# Antibody mutations against ferrous iron transport protein A

The target is ferrous iron transport protein A from Sphingosinicellaceae: MRTLNDLRRGERAVIARIAGVGGDEITVRRLHEMGFDDGVEVEMLHRGPVGGDPLALRVGSMVVGLRKALAGMIEIEAAAAFAEAAE

The starting antibody Fv, numbered sequentially along each chain, is: VH: DVHLQESGPGLVKPSQSLSLTCYVTGYSITSGHSWTWIRQFPGNKLEWMGYITFNGNTYYNPSLKNRISITRDTSKNQFFLKLNSVTAEDTASYYCAALMDLFTTEMDYWGQGTTLTVSS VL: QIVLTQSPAIMSASPGEKVTLTCSASSTVSNIAMYWYQQKPGSSPKLWIYSTSNLASGVPARFSGSGSGTSYSLTISSLEAEDGASYFCHQQSRSPLTFGGGTKLEIK

Here is the predicted structure of the unmutated complex.
């Protein structure tokens, strides 16, 4: 299983599924408010200087900070075979 | 540096409304976070009252529904609490806060709190 | 709503002792959404541990957090005098957000 926390700098991926992240409705709601949803493309821009946390992700017109703990729970895939190439 | 500071009347009579302002500096309230009101009762119990998100969406504790309103003025970088029909049980220290969430790089921030007494 | 229960309400311990504070949830809390706060008299609560086990900035390494599901704990490996405070668990898994009743840790 690949997640957002597996992305490298400049890598693009598509969100596979966010429903049921951490089993909580608040986290899913907050993700939707930030523009994350199944099928949405994201790009990893860079990581924070302390422990590579958080990730800076481009989502639509926004740049969103996402901590590793949440990023590690969000499955991704490529539009076709891109998820394997990112590994 | 991000700084939050509460301001309000300190004393309110039963059945009146409580109004508090949170002044925010060092961070735009439209750039992120959930801008939150939390109160602490005598005896130290903490209660989340509600928040207004950076997008302007509001979420309230069901225990306070019909009495609570949280609004903001983005041009002044402030957000507000209104609590209607107060009783002695609303006597508490009131904090504004930007709680850490999974979308920020920074620690959460709290004001120093302001004590509100409801007294006849 | 998720009720967080912390027992005992008051705990005393001496410097050098290992101290474990517990937090029990009435239903499952997501690990990423469990937090701990420290509060000293006259001050606002301060974030101490986030997402169950991550130390907030400036928190000494003698602190640790663990747990899952409905059972969570904060451990101080060797108590120091400055650790006397109230400690609250907090969940952001389900609305309404809730705090535990706190444990006041007193230094002997």
């Amino acid at each position: 299983m690949r997640t957002l926390n597996d992305l490298r700098r400049g890598e693009r991926a598509v969100i596979a599924r966010i429903a049921g992240v951490g089993g909580d409705e608040i986290t899913v709601r907050r993700l939707h408010e930030m523009g994350f949803d199944d099928g949405v493309e994201v790009e990893m821009l860079h990581r924070g200087p302390v422990g590579g946390d958080p990730l800076a992700l481009r989502v639509g017109s926004m740049v969103v900070g996402l901590r590793k703990a949440l990023a590690g729970m969000i499955e991704i895939e490529a539009a076709a075979a891109f998820a394997e190439a990112a590994e | 540096d991000v700084h939050l500071q509460e301001s309000g009347p300190g004393l309110v009579k039963p059945s009146q409304s409580l109004s508090l302002t949170c002044y925010v500096t060092g961070y735009s309230i439209t750039s992120g976070h959930s801008w939150t009101w939390i109160r602490q009762f005598p005896g130290n119990k903490l209660e989340w009252m509600g928040y207004i998100t950076f997008n302007g969406n509001t979420y309230y504790n069901p225990s306070l529904k019909n009495r609570i309103s949280i609004t903001r003025d983005t041009s002044k970088n402030q957000f507000f609490l209104k609590l209607n029909s107060v009783t002695a049980e609303d006597t508490a220290s009131y904090y504004c806060a930007a709680l850490m969430d999974l979308f920020t790089t920074e620690m959460d921030y709290w004001g120093q709190g302001t004590t509100l007494t409801v007294s006849s | 709503q998720i009720v967080l229960t912390q027992s005992p309400a008051i705990m005393s311990a001496s410097p050098g002792e290992k101290v474990t504070l517990t937090c029990s949830a009435s239903s499952t809390v997501s690990n990423i959404a469990m937090y701990w706060y420290q509060q000293k008299p006259g001050s606002s609560p301060k974030l101490w541990i986030y997402s169950t086990s991550n130390l907030a900035s400036g928190v000494p390494a003698r602190f640790s957090g663990s747990g899952s599901g409905t059972s969570y704990s904060l451990t101080i490996s060797s108590l120091e005098a400055e650790d006397g405070a109230s400690y609250f668990c907090h969940q952001q898994s389900r609305s309404p957000l809730t705090f535990g009743g706190g444990t006041k840790l007193e230094i002997k």

All structures and binding effects described here are computed, and none has been measured.

## The light-chain side of the interface

The first design carries light-chain Y50E, at a framework position where tyrosine packs against the target's Arg67. It is expected to be a weaker binder than the parent sequence. Glu50 forms a salt bridge with Arg67, but heavy-chain Met100 loses its contact with that arginine. In this setting, the charge pair apparently does not repay the lost packing.

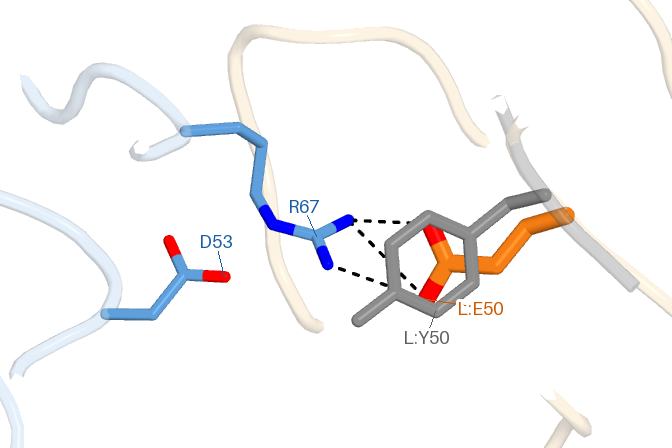
Light-chain Y50E near Asp53 and Arg67, with the old side chain gray, the new one orange and target residues blue. These views use one predicted model apiece and draw its polar contacts as dashes; the text counts only contacts that most of the models share.

Light-chain A33L+R94S changes a CDR-L1 alanine that grazes the target's Asp24 and a CDR-L3 arginine that grazes its Ile26. The result is a large predicted loss. No reliable binding pose emerges, so the contacts cannot show which mutation is responsible.

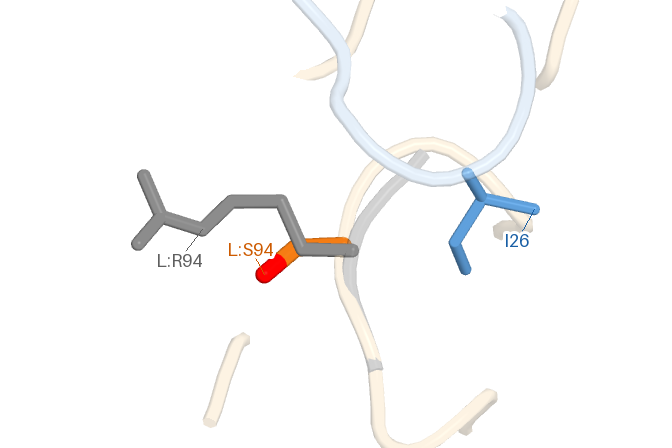
Light-chain R94S near Ile26, with the variant laid onto the earlier design's pose.

Light-chain S30Q lengthens a CDR-L1 side chain that hydrogen-bonds to the backbone of the target's Gly22. This is expected to reduce affinity. Gln30 keeps the bond and adds packing on Gly22, so the contacts do not explain the result, although a longer side chain may cost more to hold in place.

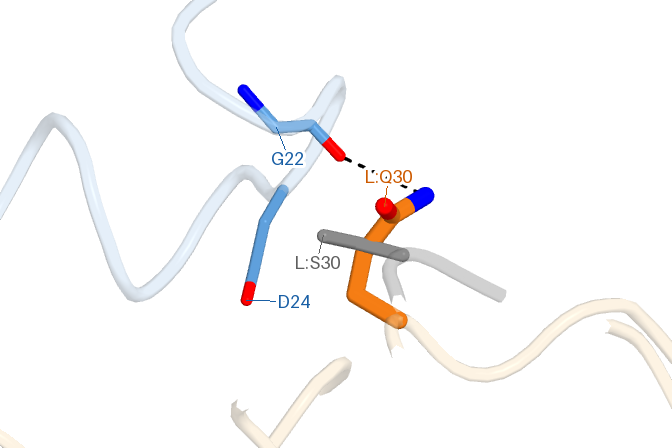
Light-chain S30Q beside the target's Gly22 and Asp24.

## The heavy-chain loops and the Glu25–Met34 helical region

Heavy-chain L102I+F103G alters CDR-H3. Leu102 packs on the target's Leu70 and makes a backbone hydrogen bond with Arg67, while Phe103 lies against Arg30, Leu31, Met34, Leu66 and Leu70. The design is expected to be a weaker binder. Ile102 shifts to Thr27 and Arg30, Gly103 holds no lasting contact, and packing on Met34 and Ala69 is lost elsewhere. Removing a ring from a largely hydrophobic pocket is a likely cause, though the two mutations are not separated.

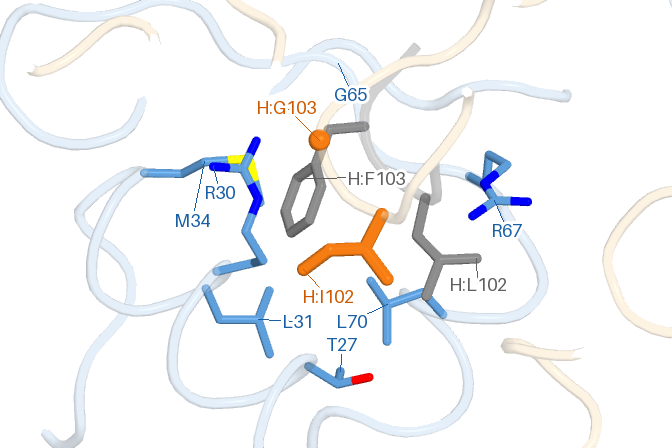
Heavy-chain L102I+F103G among the target's Thr27, Arg30, Leu31, Met34, Arg67 and Leu70.

In CDR-H2, heavy-chain T53K+Y59V replaces a threonine that brushes the target's Glu33 and a tyrosine that packs on Arg29 and hydrogen-bonds to Glu33. Predicted affinity falls sharply, and the complex has no dependable pose. Valine cannot make the tyrosine's hydrogen bond, and lysine may crowd the site, but neither cause is established.

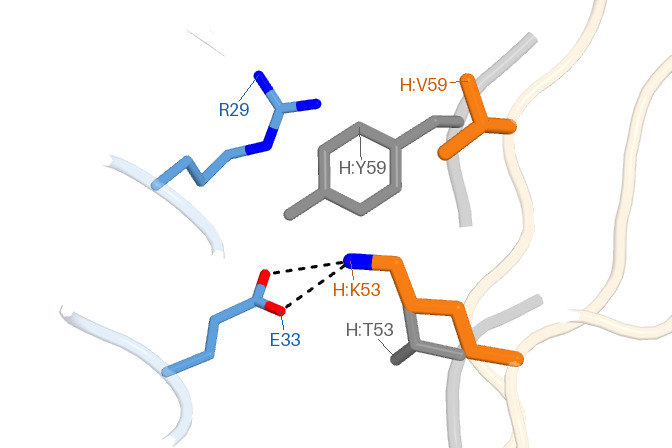
Heavy-chain T53K+Y59V near the target's Arg29 and Glu33.

Heavy-chain F103G + light-chain S93A again removes the ring from its pocket, this time alongside a CDR-L3 serine that skims the target's Asp24, Glu25 and Ile26. The pair is expected to reduce affinity. Gly103 only grazes Leu66 and Arg67, heavy-chain Leu102 picks up Arg30 and Met34, and Ala93 packs on Asp24. Both designs containing Gly103 lose ground, which suggests that neighbors cannot stand in for the ring.

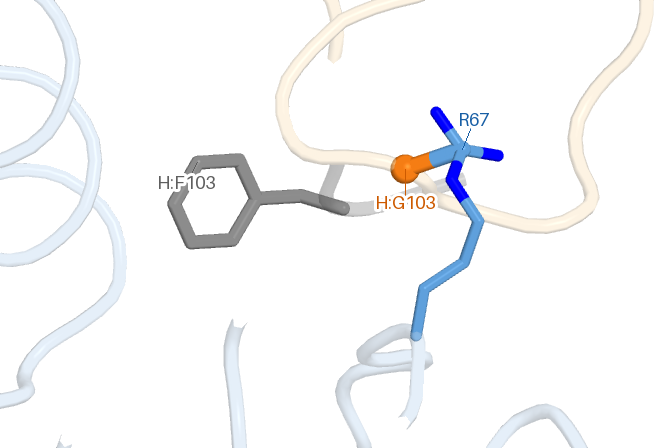
Heavy-chain F103G near Arg67, with the old binder laid onto the new pose.

Heavy-chain Y59F removes only the hydroxyl from the tyrosine that contacts the target's Arg29 and Glu33. The outcome is a predicted loss. Phe59 still packs on Arg29 but cannot bond to Glu33, so a ring alone seems insufficient between these charged residues.

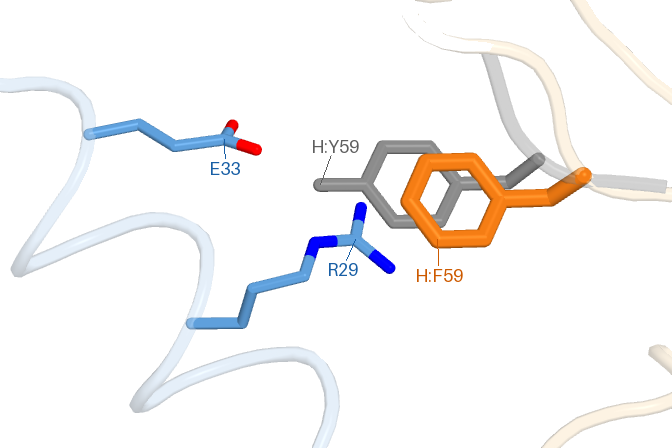
Heavy-chain Y59F beside the target's Arg29 and Glu33.

## Around Asp24, Arg30 and Arg67

Light-chain S30L+Y50H+S93T changes the serine bonded to the target's Gly22, the tyrosine on Arg67 and the serine near Asp24. This design is expected to be a much weaker binder. Leu30 gives up the hydrogen bond and packs on Met73, while His50 and Thr93 make only faint contacts. The heavy chain gains bonds to Arg30 but loses its bond to Arg29 and some packing on Arg67 and Leu70. The loss may reflect several disturbances together.

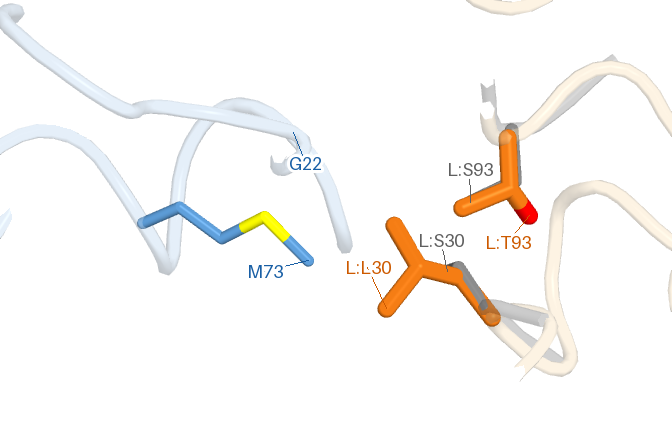
Light-chain S30L+S93T near Gly22 and Met73, with the old binder laid onto the new pose.

Heavy-chain S34L+F103Y enlarges a CDR-H1 serine just within reach of the target's Arg30 and adds a hydroxyl to the pocket-filling phenylalanine. A large loss is predicted, with no trustworthy pose. Leucine might crowd Arg30, or the hydroxyl might be buried without a partner.

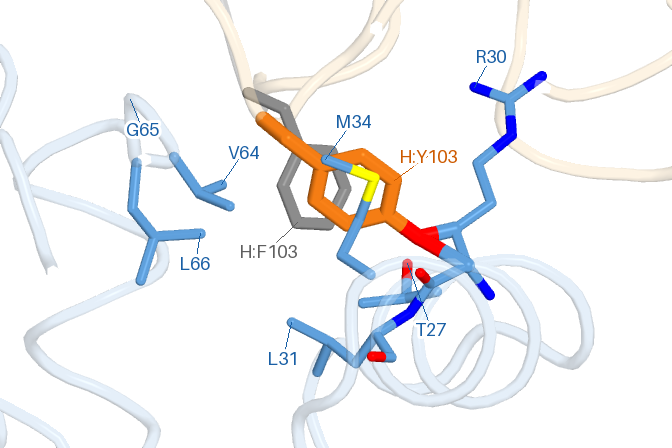
Heavy-chain F103Y among the target's Thr27, Arg30, Leu31, Met34 and Leu66.

Heavy-chain Y59N puts a small amide in place of the tyrosine touching the target's Arg29 and Glu33. Predicted affinity is essentially unchanged, and the mutation is not adopted. Asn59 packs on Arg29 and hydrogen-bonds to it, while heavy-chain Tyr51 loses its own bond there and heavy-chain Ser34 and Thr53 engage Arg30. Compared with phenylalanine, this suggests that hydrogen bonding matters more at position 59 than aromatic bulk.

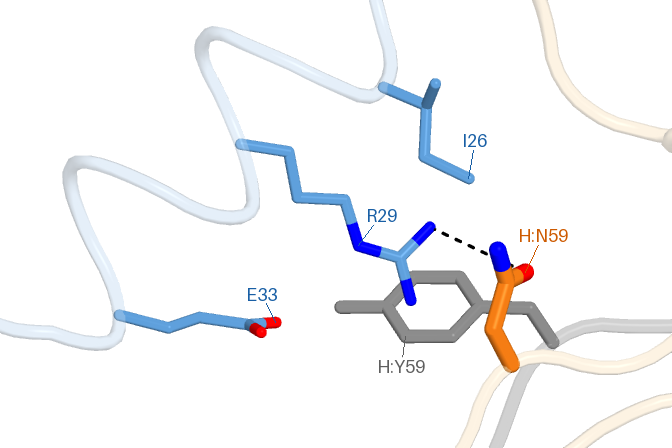
Heavy-chain Y59N near the target's Ile26, Arg29 and Glu33.

Light-chain Y50D+S93N replaces the tyrosine on the target's Arg67 and the serine skimming Asp24 to Ile26. It is expected to reduce affinity. Asp50 forms a salt bridge with Arg67, and Asn93 just reaches Gly23 and Asp24. As with Y50E, heavy-chain Met100 leaves Arg67, and heavy-chain Tyr51 also loses its bond to Arg29. A few new contacts appear elsewhere but seem not to compensate.

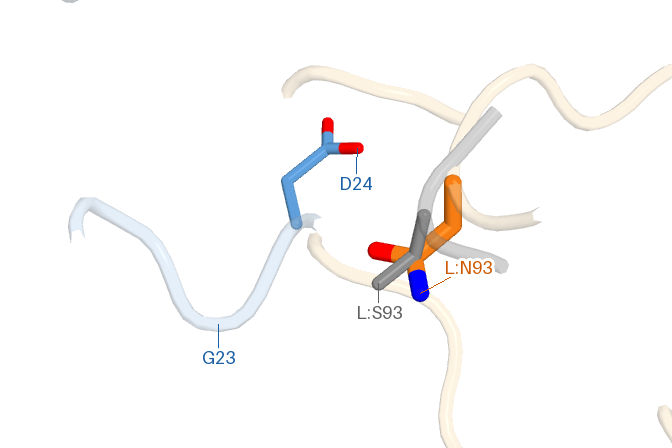
Light-chain S93N beside the target's Gly23 and Asp24.

Light-chain S30D introduces a negative charge where serine bonds to the backbone of the target's Gly22. The design is expected to be a far weaker binder, and its pose is uncertain. Repulsion from nearby Asp24 is a plausible reason. Together with the glutamine and leucine designs, it points to a preference for a small, neutral, polar residue.

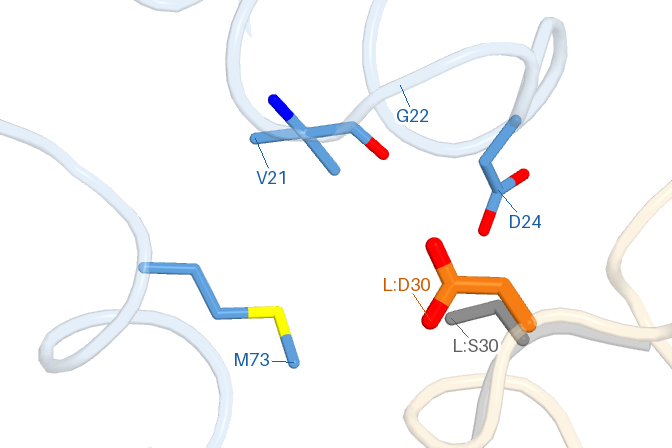
Light-chain S30D near the target's Val21, Gly22, Asp24 and Met73.

Light-chain A33S adds a hydroxyl to the alanine that grazes the target's Asp24. This is expected to enhance affinity, and the design becomes the parent sequence. Ser33 hydrogen-bonds to Asp24 and Thr27. Light-chain Ser93 also gains backbone hydrogen bonds with Glu25 and Ile26, and heavy-chain Tyr51 gains a bond to Arg30. The hydroxyl probably secures the start of the target's helix while adding little bulk, unlike the leucine tried earlier.

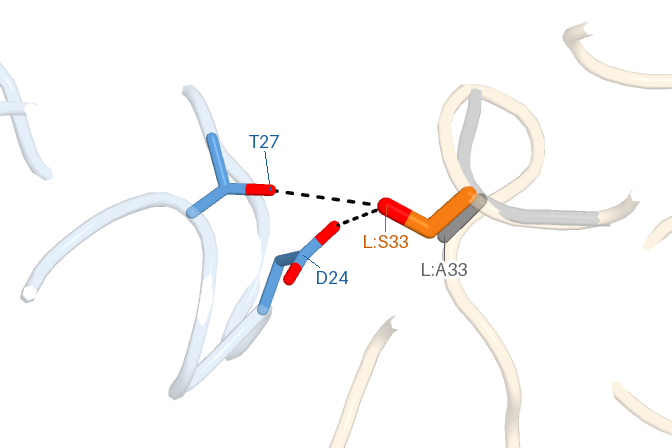
Light-chain A33S beside the target's Asp24 and Thr27.

## CDR-L3 and the surrounding contacts

Heavy-chain N55L + light-chain S95D changes a CDR-H2 asparagine with no persistent target contact and a CDR-L3 serine whose backbone bonds to the target's Glu25. The result is a predicted gain, and both mutations join the parent sequence. Asp95 keeps the backbone bond, packs on Ile26 and forms a salt bridge with Arg29, despite sitting near the like-charged Glu25. Leu55 brushes Glu33 and Met62, and light-chain Tyr50 gains a bond to Arg67. The salt bridge is an appealing explanation, but neither mutation is tested alone.

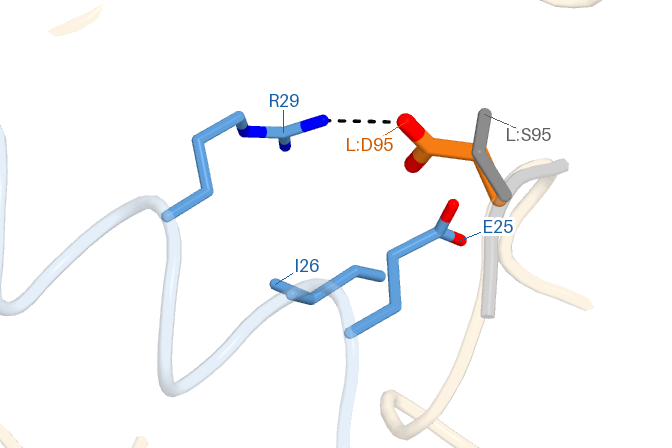
Light-chain S95D among the target's Glu25, Ile26 and Arg29.

Heavy-chain E106D + light-chain Y50E+L97I alters a CDR-H3 glutamate that grazes the target's Arg67, the tyrosine now bonded to that arginine, and a CDR-L3 leucine at the edge of Ile26. The design is expected to be a stronger binder, and all three mutations are carried forward. Glu50 forms a salt bridge with Arg67, Asp106 has no stable target contact, Ile97 packs on Ile26, and heavy-chain Asp101 gains packing on Arg30.

Y50E alone gave a predicted loss in the starting sequence. Shortening Glu106 may leave Arg67 freer to pair with Glu50, or the other mutations may simply outweigh a continuing cost.

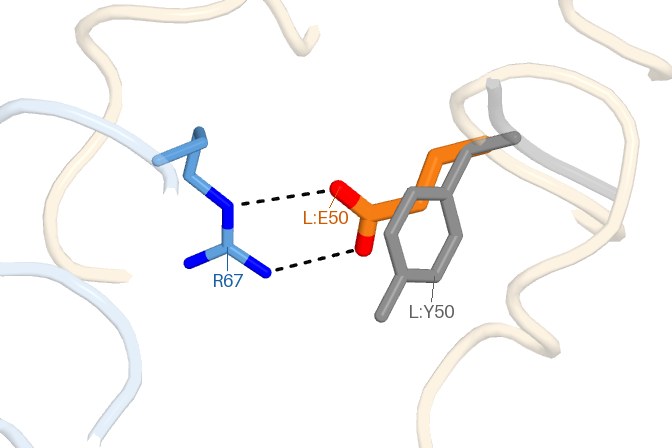
Light-chain Y50E beside the target's Arg67.

Light-chain I32A trims a CDR-L1 side chain that packs on the target's Ala69, Leu70 and Met73. A loss of affinity is predicted. Ala32 retains only a slight touch on Met73, light-chain Ser33 loses its bond to Thr27, and nearby packing on Asp24 and Thr27 disappears. Isoleucine probably both covers this hydrophobic patch and positions its neighbors.

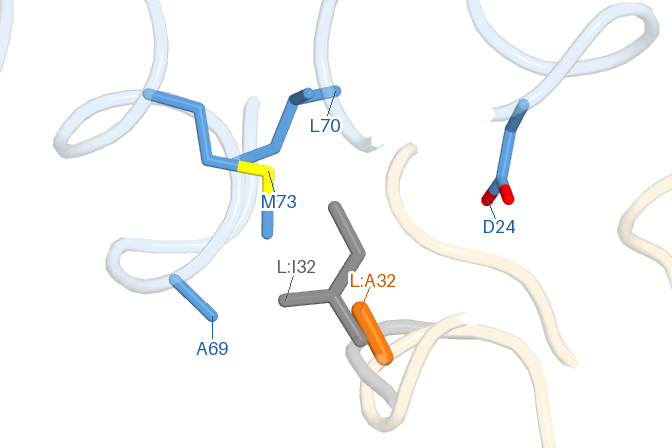
Light-chain I32A near the target's Asp24, Ala69, Leu70 and Met73.

Light-chain Q92I replaces a CDR-L3 glutamine that hydrogen-bonds to the target's Arg30. It is expected to give a weaker binder. Ile92 only skims Asp24 and Ile26, and heavy-chain Tyr51 and Asp101 also lose contact with Arg30, although heavy-chain Ser34 gains a bond there. The glutamine appears to help organize a polar network around this arginine.

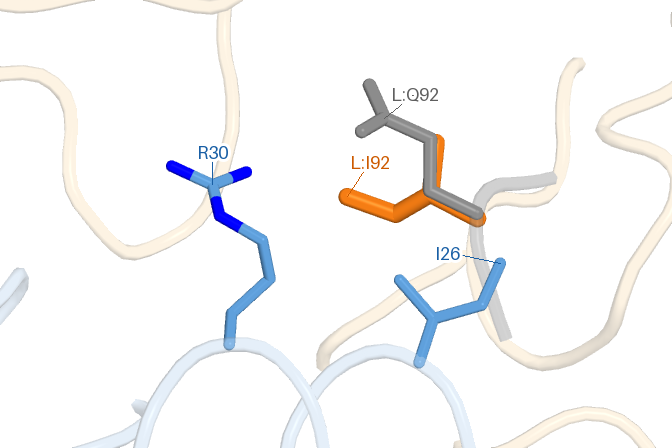
Light-chain Q92I near the target's Ile26 and Arg30.

## What this target asks of a binder

The best design carries heavy-chain N55L+E106D and light-chain A33S+Y50E+S95D+L97I. It is expected to be a much stronger binder than the starting antibody, and its interface is modelled with confidence.

Its sequence is: VH: DVHLQESGPGLVKPSQSLSLTCYVTGYSITSGHSWTWIRQFPGNKLEWMGYITFLGNTYYNPSLKNRISITRDTSKNQFFLKLNSVTAEDTASYYCAALMDLFTTDMDYWGQGTTLTVSS VL: QIVLTQSPAIMSASPGEKVTLTCSASSTVSNISMYWYQQKPGSSPKLWIESTSNLASGVPARFSGSGSGTSYSLTISSLEAEDGASYFCHQQSRDPITFGGGTKLEIK

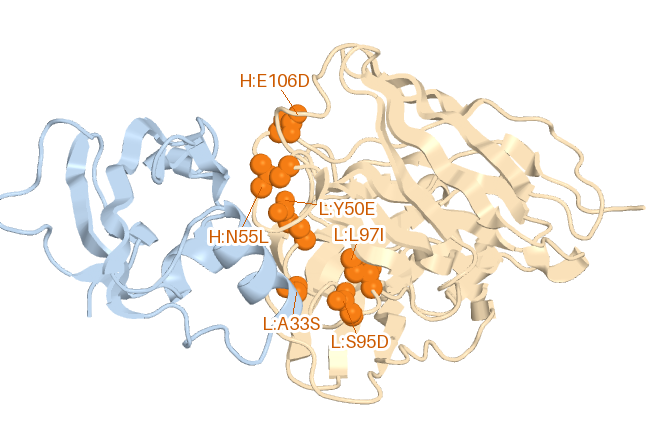
The final complex, with the target pale blue, the binder pale orange and side chains that differ from the start as orange spheres.

The predictions favor a hydrophobic center. Heavy-chain Phe103 fills the pocket lined by the target's Leu31, Met34, Leu66 and Leu70, with heavy-chain Leu102 beside it, and light-chain Ile32 covers Ala69, Leu70 and Met73.

Around that center, they favor well-placed polar groups. Small hydroxyl side chains at light-chain 30 and 33 suit the target's Asp24 and Thr27. Arg30 is held by light-chain Gln92 and heavy-chain Tyr51 and Asp101, while heavy-chain 59 does best with a hydrogen-bonding side chain facing Arg29 or Glu33. Light-chain Asp95 and Glu50 pair with Arg29 and Arg67, but their predicted gains come only in combination with other mutations, so a salt bridge is no guarantee of improvement.

The predictions argue against shrinking heavy-chain Phe103 or light-chain Ile32, putting charge or extra bulk at light-chain 30, and placing nonpolar side chains at heavy-chain 59 or light-chain 92.